# Fitting a minibinder to a lipocalin-like domain

A tryptophan in a helix, with a second tryptophan just before it, is the landmark of this site on a lipocalin-like domain-containing protein from Hyphomicrobiales. The structures and binding effects below were all computed, and none is an experimental finding.

Target: MSAIRPACPRAKMNKAMLTFLVTIATLAALPTSARSQEAPEASLVGSWRLTAVYDQFTDGRRRDTWGNSPQGMLQFAANGLFTAAIMAGDRAPRAGTVPSDPVGPAFAYYGTYEVNTSAKTFTFHVQQSTWPQWNGATLNRTITELTSRSLKVVAAPIRDPQGGEFQPHLEFERIP

Starting binder, 78 residues: NPYYRYLQDRMDEKFRRARENNVDVDEASQFARIFEDLMDEVDEDDDDDDDDDSEEDREELEEAKEQLYMEYRIFASF

Modelled complex:
């Protein structure tokens, strides 16, 4: 049953300041490795378990958009492929459902990636996603910490329509 | 909520058109812009119909807007 509305009712909505554009243009070149005395660099390659995801507002407030205990994994392969998945922690089985029924927020996508070591960024080129609107998307992330055990990234700042500006933050630990 | 599918379909179409016209833009940036454009269109399409059920319809539309915001924001954060 669908309700057809010829005109959308009037709704009061604050128009938030707009978003920001693509920040870091990625360069094709693979930085060739450390030709020398740079401190030992940790590599993105490998498997990473999600340990935190939250929106950090400029006024100091944090918002846990994925809930209390999201679970997730991020994989970077040496051949340039990646896979990412996250699931909200409160997804309990529900009787009477089939595999395609939603049981809570979940999101996964895969494709290729590129790294810009001097800018400390990486870019995902999404080939397929559980939300098909993301197919073909380009997602840019800034690395704020990368060690042999830890990866922290932030996305570009986003204007919140209900006021304020925030950056999504994601934190991971390496899976040995 | 019946308005959620309507808003979702509109959002999907805006994403499709944006990709056809400008494939080099970060999709997170496109999401926020497209979402605001949709909200502006919905707000500007104020109709003069004052049916008896317009308050209930307004509440359902506002709930759908909030649901759309929360669902899309979740994906933009990952």
């Amino acid at each position: 049953m669908s309700a057809i509305r010829p005109a959308c009712p009037r709704a009061k909505m604050n128009k938030a300041m707009l978003t920001f554009l693509v920040t870091i243009a990625t360069l094709a070149a693979l930085p060739t490795s450390a030709r020398s005395q740079e401190a030992p660099e940790a590599s993105l390659v490998g498997s990473w378990r999600l340990t935190a995801v939250y929106d950090q507002f400029t006024d100091g407030r944090r918002r846990d958009t994925w809930g209390n205990s999201p679970q997730g994994m991020l994989q970077f392969a040496a051949n340039g492929l990646f896979t990412a998945a996250i699931m909200a922690g409160d997804r309990a089985p529900r009787a009477g459902t089939v595999p395609s029924d939603p049981v809570g927020p979940a999101f996964a996508y895969y494709g290729t990636y590129e790294v810009n070591t001097s800018a400390k960024t990486f870019t995902f080129h999404v080939q397929q996603s559980t939300w098909p609107q993301w197919n073909g998307a380009t997602l840019n992330r800034t690395i704020t910490e990368l060690t042999s055990r830890s990866l922290k990234v932030v996305a570009a700042p986003i204007r919140d329509p209900q006021g304020g500006e925030f950056q999504p933050h994601l934190e991971f630990e390496r899976i040995p | 909520n019946p308005y959620y599918r309507y808003l979702q379909d509109r959002m999907d179409e805006k994403f499709r058109r944006a990709r056809e016209n400008n494939v080099d833009v970060d999709e997170a940036s496109q999401f926020a812009r497209i979402f605001e454009d949709l909200m502006d269109e919905v707000d500007e399409d104020d109709d003069d119909d004052d049916d008896d059920d317009s308050e209930e319809d307004r509440e359902e539309l506002e709930e759908a807007k909030e649901q759309l915001y929360m669902e899309y924001r979740i994906f933009a954060s990952f």

The landmark was the target's Trp134, with Trp131 nearby. The binder met the site with three helices and set its terminal Phe78 among the target's Ala84, Ala85, Ile86, Phe107, Tyr109 and Leu170. Throughout, edited residues are the binder's, and the partners they touch are the target's.

## Arg73 and the edges of the site

Round 1 made two edits in helix 3, Glu62 to Phe and Arg73 to Gly. Glu62 had no lasting contact, while Arg73 rested on Phe166, close to the like-charged Arg63. Adding these edits was predicted to weaken binding. No reliable pose emerged. Glycine removes the repulsion but also gives up packing and destabilizes helices, which may have cost more, though Phe62 could share the blame.

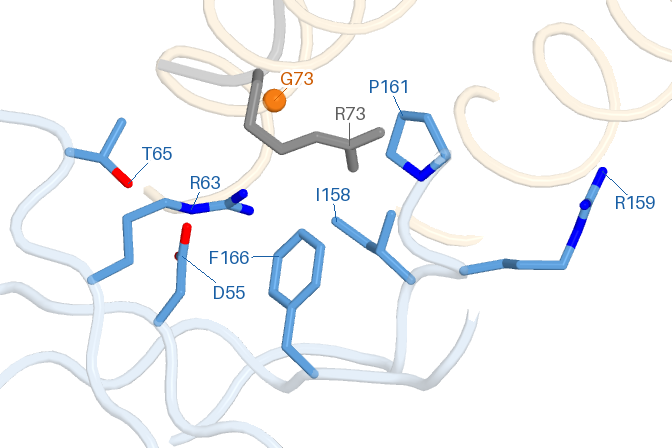
Arg73 to Gly near the target's Arg63 and Phe166, with the old side chain gray, the new one orange and target residues blue. In every panel, a dashed line is a polar contact in that particular model; the text follows the consensus of the predictions, so the two can differ.

Round 2 changed Val25 to Thr, at a loop position grazing Thr138, and Asp46 to Pro, at a helix 2 position without a steady partner. The complex was expected to form about as readily as before. Thr25 still only grazed Thr138, plausibly because threonine and valine share a shape, and Pro46 found no partner. The pose shifted, and the binder's Asp26 lost its hydrogen bond to the Asn140 backbone. The starting design stayed.

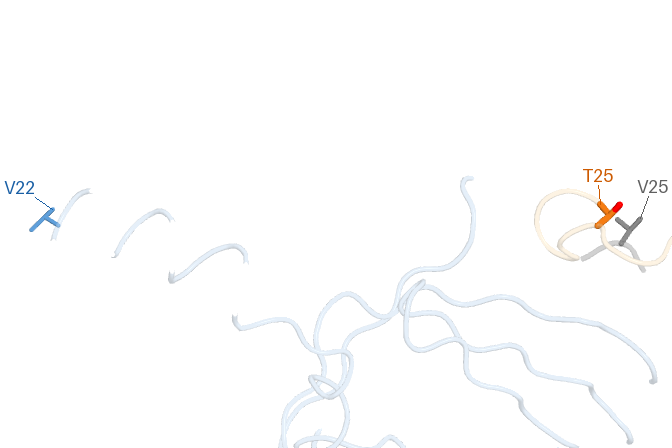
Val25 to Thr, shown with the target's Val22.

Round 3 paired Arg19 to Ser in helix 1 with Arg33 to Asn in helix 2. Arg19 had hydrogen-bonded to the Gln133 backbone, and Arg33 had no regular contact. Predicted engagement was comparable to the best design so far. Ser19 lost the contact, Asn33 bonded to Arg159, and the binder's Asp26 and Glu27 lost backbone bonds as the pose moved. Gains and losses may have cancelled, and neither edit was kept.

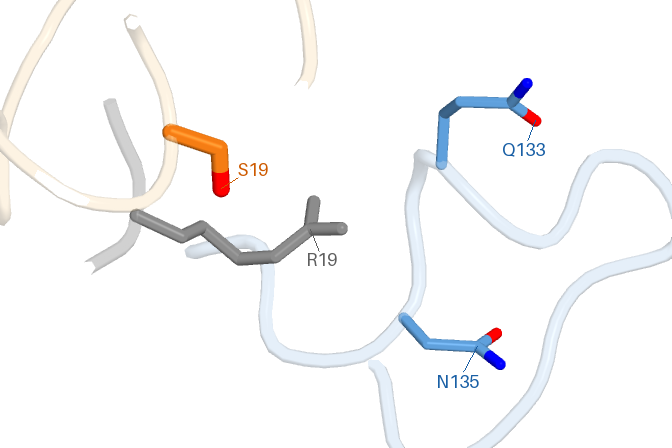
Arg19 to Ser beside the target's Gln133 and Asn135.

Round 4 combined Ser29 to Phe, at a helix 2 position with no steady contact, and Arg73 to Tyr, at the residue lying on Phe166. This variant performed worse in the prediction and had no dependable pose. Both replacements of Arg73 had removed its charge without a net benefit, but each came with a new phenylalanine elsewhere, so the cause stayed open.

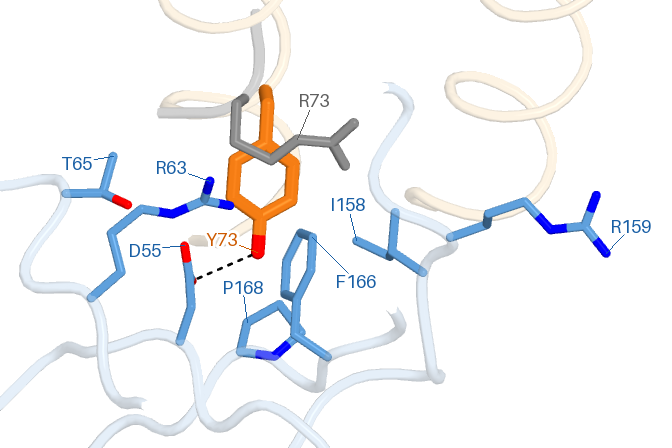
Arg73 to Tyr near the target's Asp55, Arg63 and Phe166.

## Helix 3 and the loop before helix 2

Round 5 changed Tyr3 to Leu in helix 1 and Tyr69 to Gln in helix 3. Tyr3 had no stable partner, whereas Tyr69 hydrogen-bonded to Arg63 and Asp160 and lay against Pro161. The pair weakened predicted binding and left the pose uncertain. Flexible, polar glutamine may cover a proline poorly, although an effect of Leu3 on the fold could not be excluded.

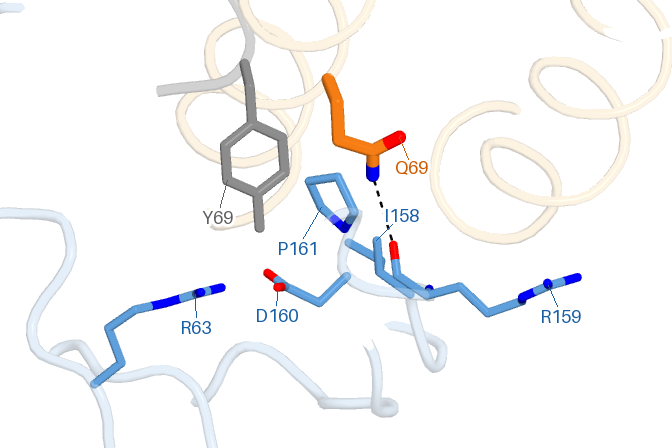
Tyr69 to Gln beside the target's Arg63, Asp160 and Pro161.

Round 6 tried Lys65 to Ile and Phe75 to Tyr, both in helix 3. Lys65 made no lasting contact, and Phe75 sat against Trp66, Phe107 and Trp131. The modelled interaction kept about the same strength. Ile65 found no partner, and Tyr75 held Phe107 and Trp131 but left Trp66, while the binder's Ser77 lost its bond to Asp55. The aromatic patch apparently tolerated a hydroxyl, but the edits were not retained.

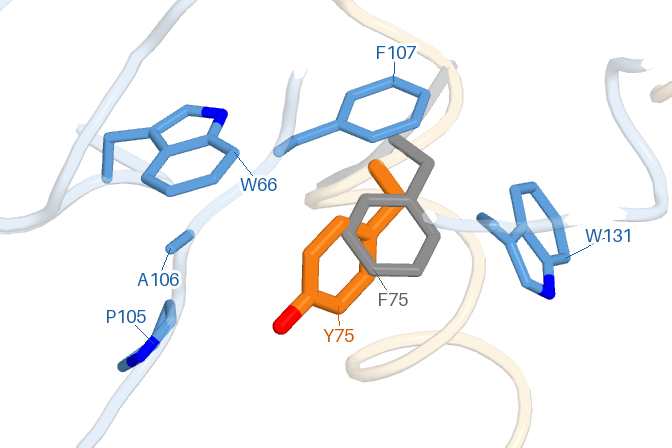
Phe75 to Tyr among the target's Trp66, Phe107 and Trp131.

Round 7 changed the loop residues Val25 to Tyr and Asp26 to Trp. Val25 had brushed Thr138, and Asp26 had packed and hydrogen-bonded against Asn140. Adding these edits was expected to make binding weaker. No convincing pose was found. Two large rings may have crowded a loop that ran close to the target's strand, and tryptophan cannot accept hydrogen bonds as aspartate does.

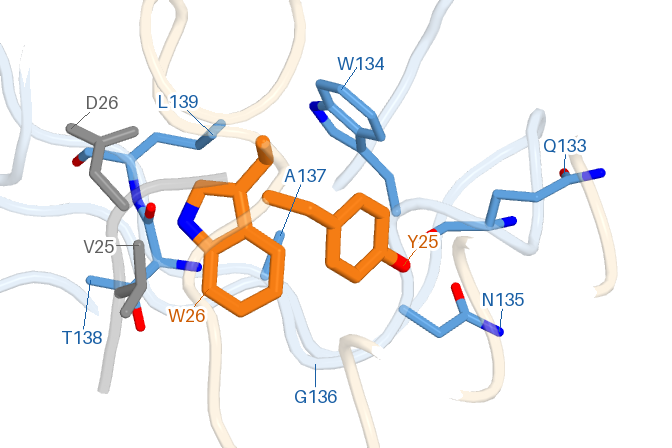
Asp26 to Trp and Val25 to Tyr, laid onto the earlier design's pose beside target residues Gln133 through Leu139.

Round 8 brought Ala28 to Val in helix 2 and Lys65 to Thr in helix 3. Ala28 had just reached Leu139, and Lys65 had no steady partner. The complex was predicted to form less readily, and its pose was unresolved. Since position 65 had tolerated isoleucine, also β-branched, Val28 was the likelier culprit, perhaps too bulky or too poor a helix former there.

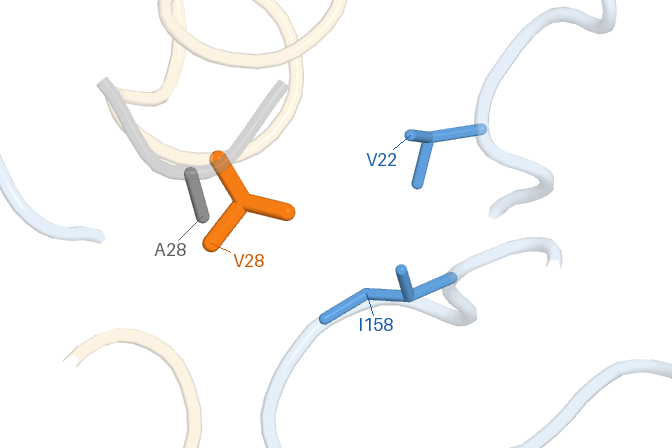
Ala28 to Val with the target's Val22 and Ile158.

## The face against the target's Trp131 and Trp134

Round 9 changed Asp12 to Asn in helix 1 and Phe75 to Ile in helix 3. Asp12 had only skimmed Gln133, and Phe75 had lain on Trp66, Phe107 and Trp131. Predicted engagement improved greatly, making this the best design so far. Asn12 packed against Gln133 and hydrogen-bonded to it. Ile75 kept Phe107 and Trp131 and traded Trp66 for Trp134, which the binder's Glu27 now also reached. A compact hydrophobe may have let the binder settle against both tryptophans, and an amide can both donate and accept bonds with glutamine. Neither edit was tested alone.

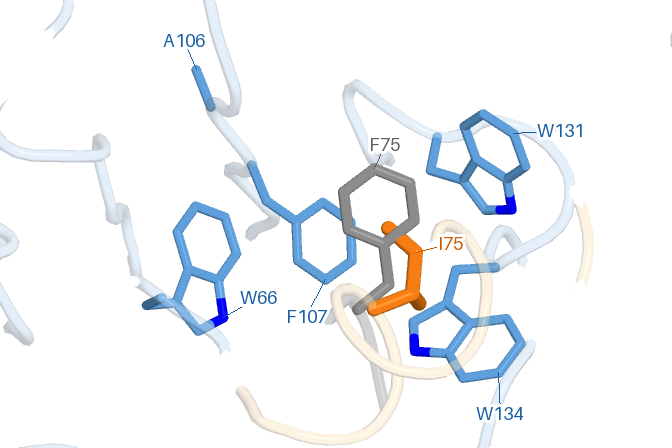
Phe75 to Ile among the target's Trp66, Phe107, Trp131 and Trp134.

Round 10 added Phe15 to Tyr in helix 1 and Glu27 to Asp in helix 2. Both old residues had touched Trp134, and Glu27 also met Ala137 and paired backbone to backbone with Thr138. The variant performed better in the prediction and became the best design so far. Those contacts survived, and Asp27 added a hydrogen bond to the Thr138 backbone. Elsewhere, the binder's Phe31 gained Ile158 and its Ile74 gained Pro105. The shorter acid probably suited the nearby strand, though Tyr15 may have contributed too.

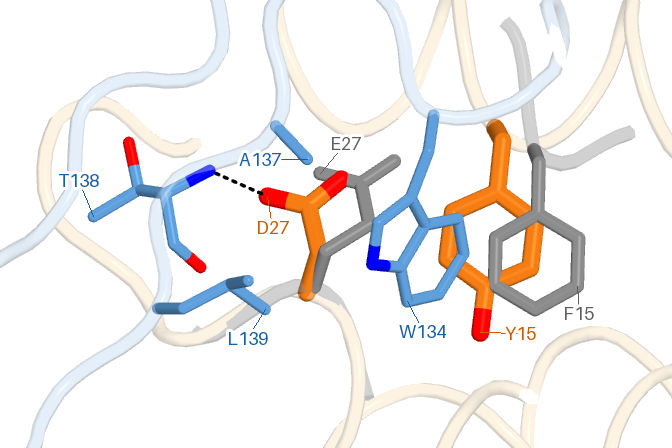
Glu27 to Asp and Phe15 to Tyr beside the target's Trp134, Ala137 and Thr138.

Round 11, on that background, tried Ser29 to Ile in helix 2 and Tyr72 to Trp in helix 3. Ser29 had lightly touched Ala156, Pro157 and Ile158, and Tyr72 had rested on Trp131 and Trp134. The edits left predicted binding essentially unchanged. Ile29 packed on Ala156, while Trp72 left the tryptophans for Ile158, Asp160, Pro161 and Phe166. The binder's Phe31 lost Ile158 and Pro161, so the larger ring seemed to redistribute packing without adding much. The pair was dropped.

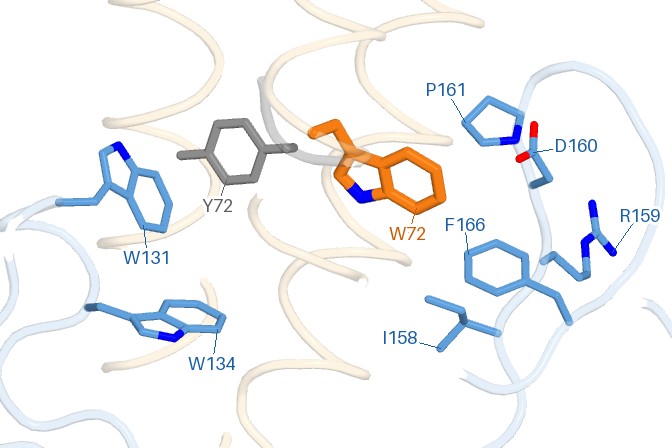
Tyr72 to Trp with the target's Trp131, Trp134, Ile158, Pro161 and Phe166.

## The flanks around the target's Pro161, Trp66 and Gln133

Round 12 changed Ala32 to Asn in helix 2 and Tyr69 to Phe in helix 3. Ala32 had sat against Arg159 and Pro161, and Tyr69 had bonded to Asp160 while packing along Asp160, Pro161 and Gln162. The modelled interaction lost a great deal of strength. Asn32 bonded to the Pro157 and Arg159 backbones, and Phe69, lacking a hydroxyl, moved toward Ile158 and Phe166. The binder's Tyr15 left Trp134 for Trp131, and its Asp27 lost Ala137. The new local contacts may have pulled the binder out of register.

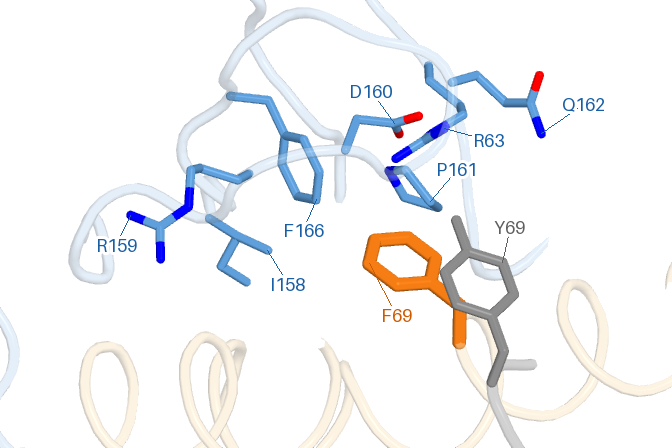
Tyr69 to Phe near the target's Ile158, Asp160, Pro161 and Phe166.

Round 13 made the edits Tyr4 to Phe in helix 1 and Ile74 to Val in helix 3. Tyr4 had no regular contact, while Ile74 touched Thr65, Trp66 and Pro105 and bonded to Trp66 through its backbone. Adding them was predicted to make binding far weaker. Phe4 stayed unengaged, and Val74 lost both Pro105 and the bond. The binder's Asp26 also lost its packing on Asn140 and Ala156. Valine, a carbon shorter, probably underfilled this spot, though Phe4 could have affected the fold.

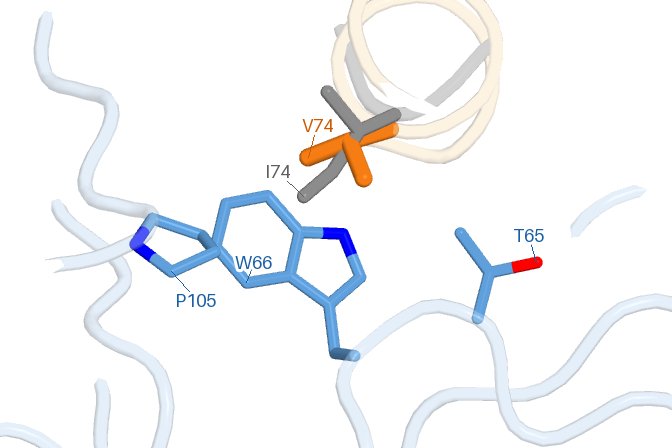
Ile74 to Val against the target's Thr65, Trp66 and Pro105.

Round 14 paired Arg19 to Lys in helix 1 with Glu66 to Gln in helix 3. Arg19 had bonded to the Gln133 backbone and lain on Gly136, and Glu66 had bonded to Gln162. The complex was expected to form much less readily. Gln66 kept its bond, but Lys19 switched to the Asn135 backbone. The binder's Tyr15 left Trp134, and its Asp26 came off Asn140. Serine at position 19 had been tolerated in the starting design, so lysine may have encouraged a poorer pose, or the lost charge at position 66 may have mattered.

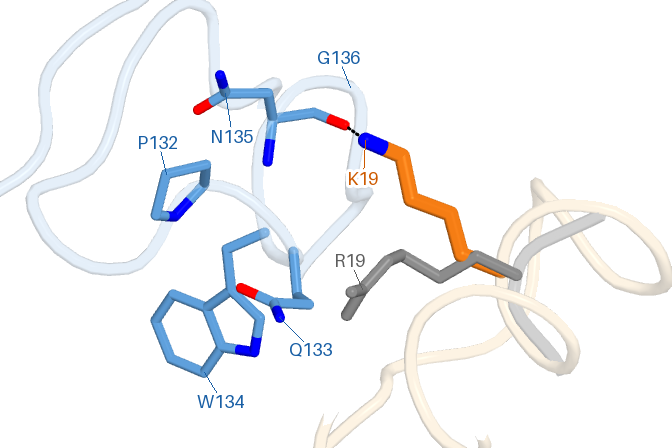
Arg19 to Lys near the target's Gln133, Asn135 and Gly136, with the old binder laid onto the new pose.

Round 15 changed Phe35 to Met in helix 2 and Tyr69 to Ile in helix 3. Both old rings had lain on Pro161, and Tyr69 had also touched Gln162 and bonded to Asp160. Predicted engagement was comparable to the best design so far, which stayed in place. Met35 only grazed Pro161, and Ile69 held Pro161 and Gln162 without the hydrogen bond. That bond therefore looked dispensable, making the missing hydroxyl an insufficient explanation for round 12.

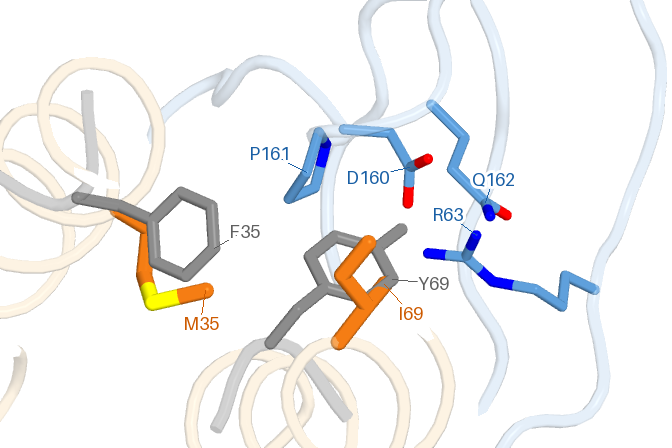
Tyr69 to Ile and Phe35 to Met beside the target's Asp160, Pro161 and Gln162.

## What this target wants

The best design overall came from round 10 and carried Asp12 to Asn, Phe15 to Tyr, Glu27 to Asp and Phe75 to Ile. Its predicted binding was far better than the start's, with a confidently modelled interface.

Final binder: NPYYRYLQDRMNEKYRRARENNVDVDDASQFARIFEDLMDEVDEDDDDDDDDDSEEDREELEEAKEQLYMEYRIIASF

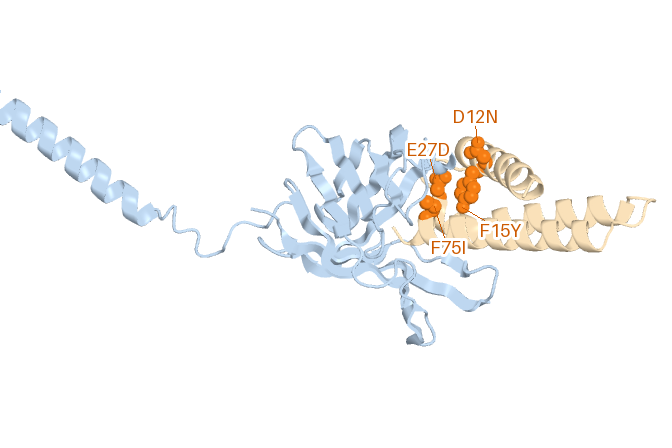
The final complex, with the target pale blue, the binder pale orange and side chains that differ from the start as orange spheres.

The predictions favored covering the target's Trp131 and Trp134 with aromatics at binder positions 15 and 72 and a compact isoleucine at 75. Beside these, they favored Ile74 reaching the target's Pro105, and Phe78, never edited, in its hydrophobic pocket. The preferred polar edge had an amide at 12 against the target's Gln133, arginine at 19, and short acids at 26 and 27 along the target's Thr138 to Asn140. Around the target's Ile158 and Pro161, the models favored alanines at binder positions 28 and 32, with hydrophobic cover from 31, 35 and 69.

Because edits came in pairs, the warnings are tentative. The predictions disfavored large rings at binder positions 25 and 26, bigger residues at 28 or 32, valine at 74, lysine at 19, glutamine or phenylalanine at 69, and glycine or tyrosine at 73. New contacts were a poor bargain when they came with a shift that drew the binder's Tyr15 off the target's Trp134.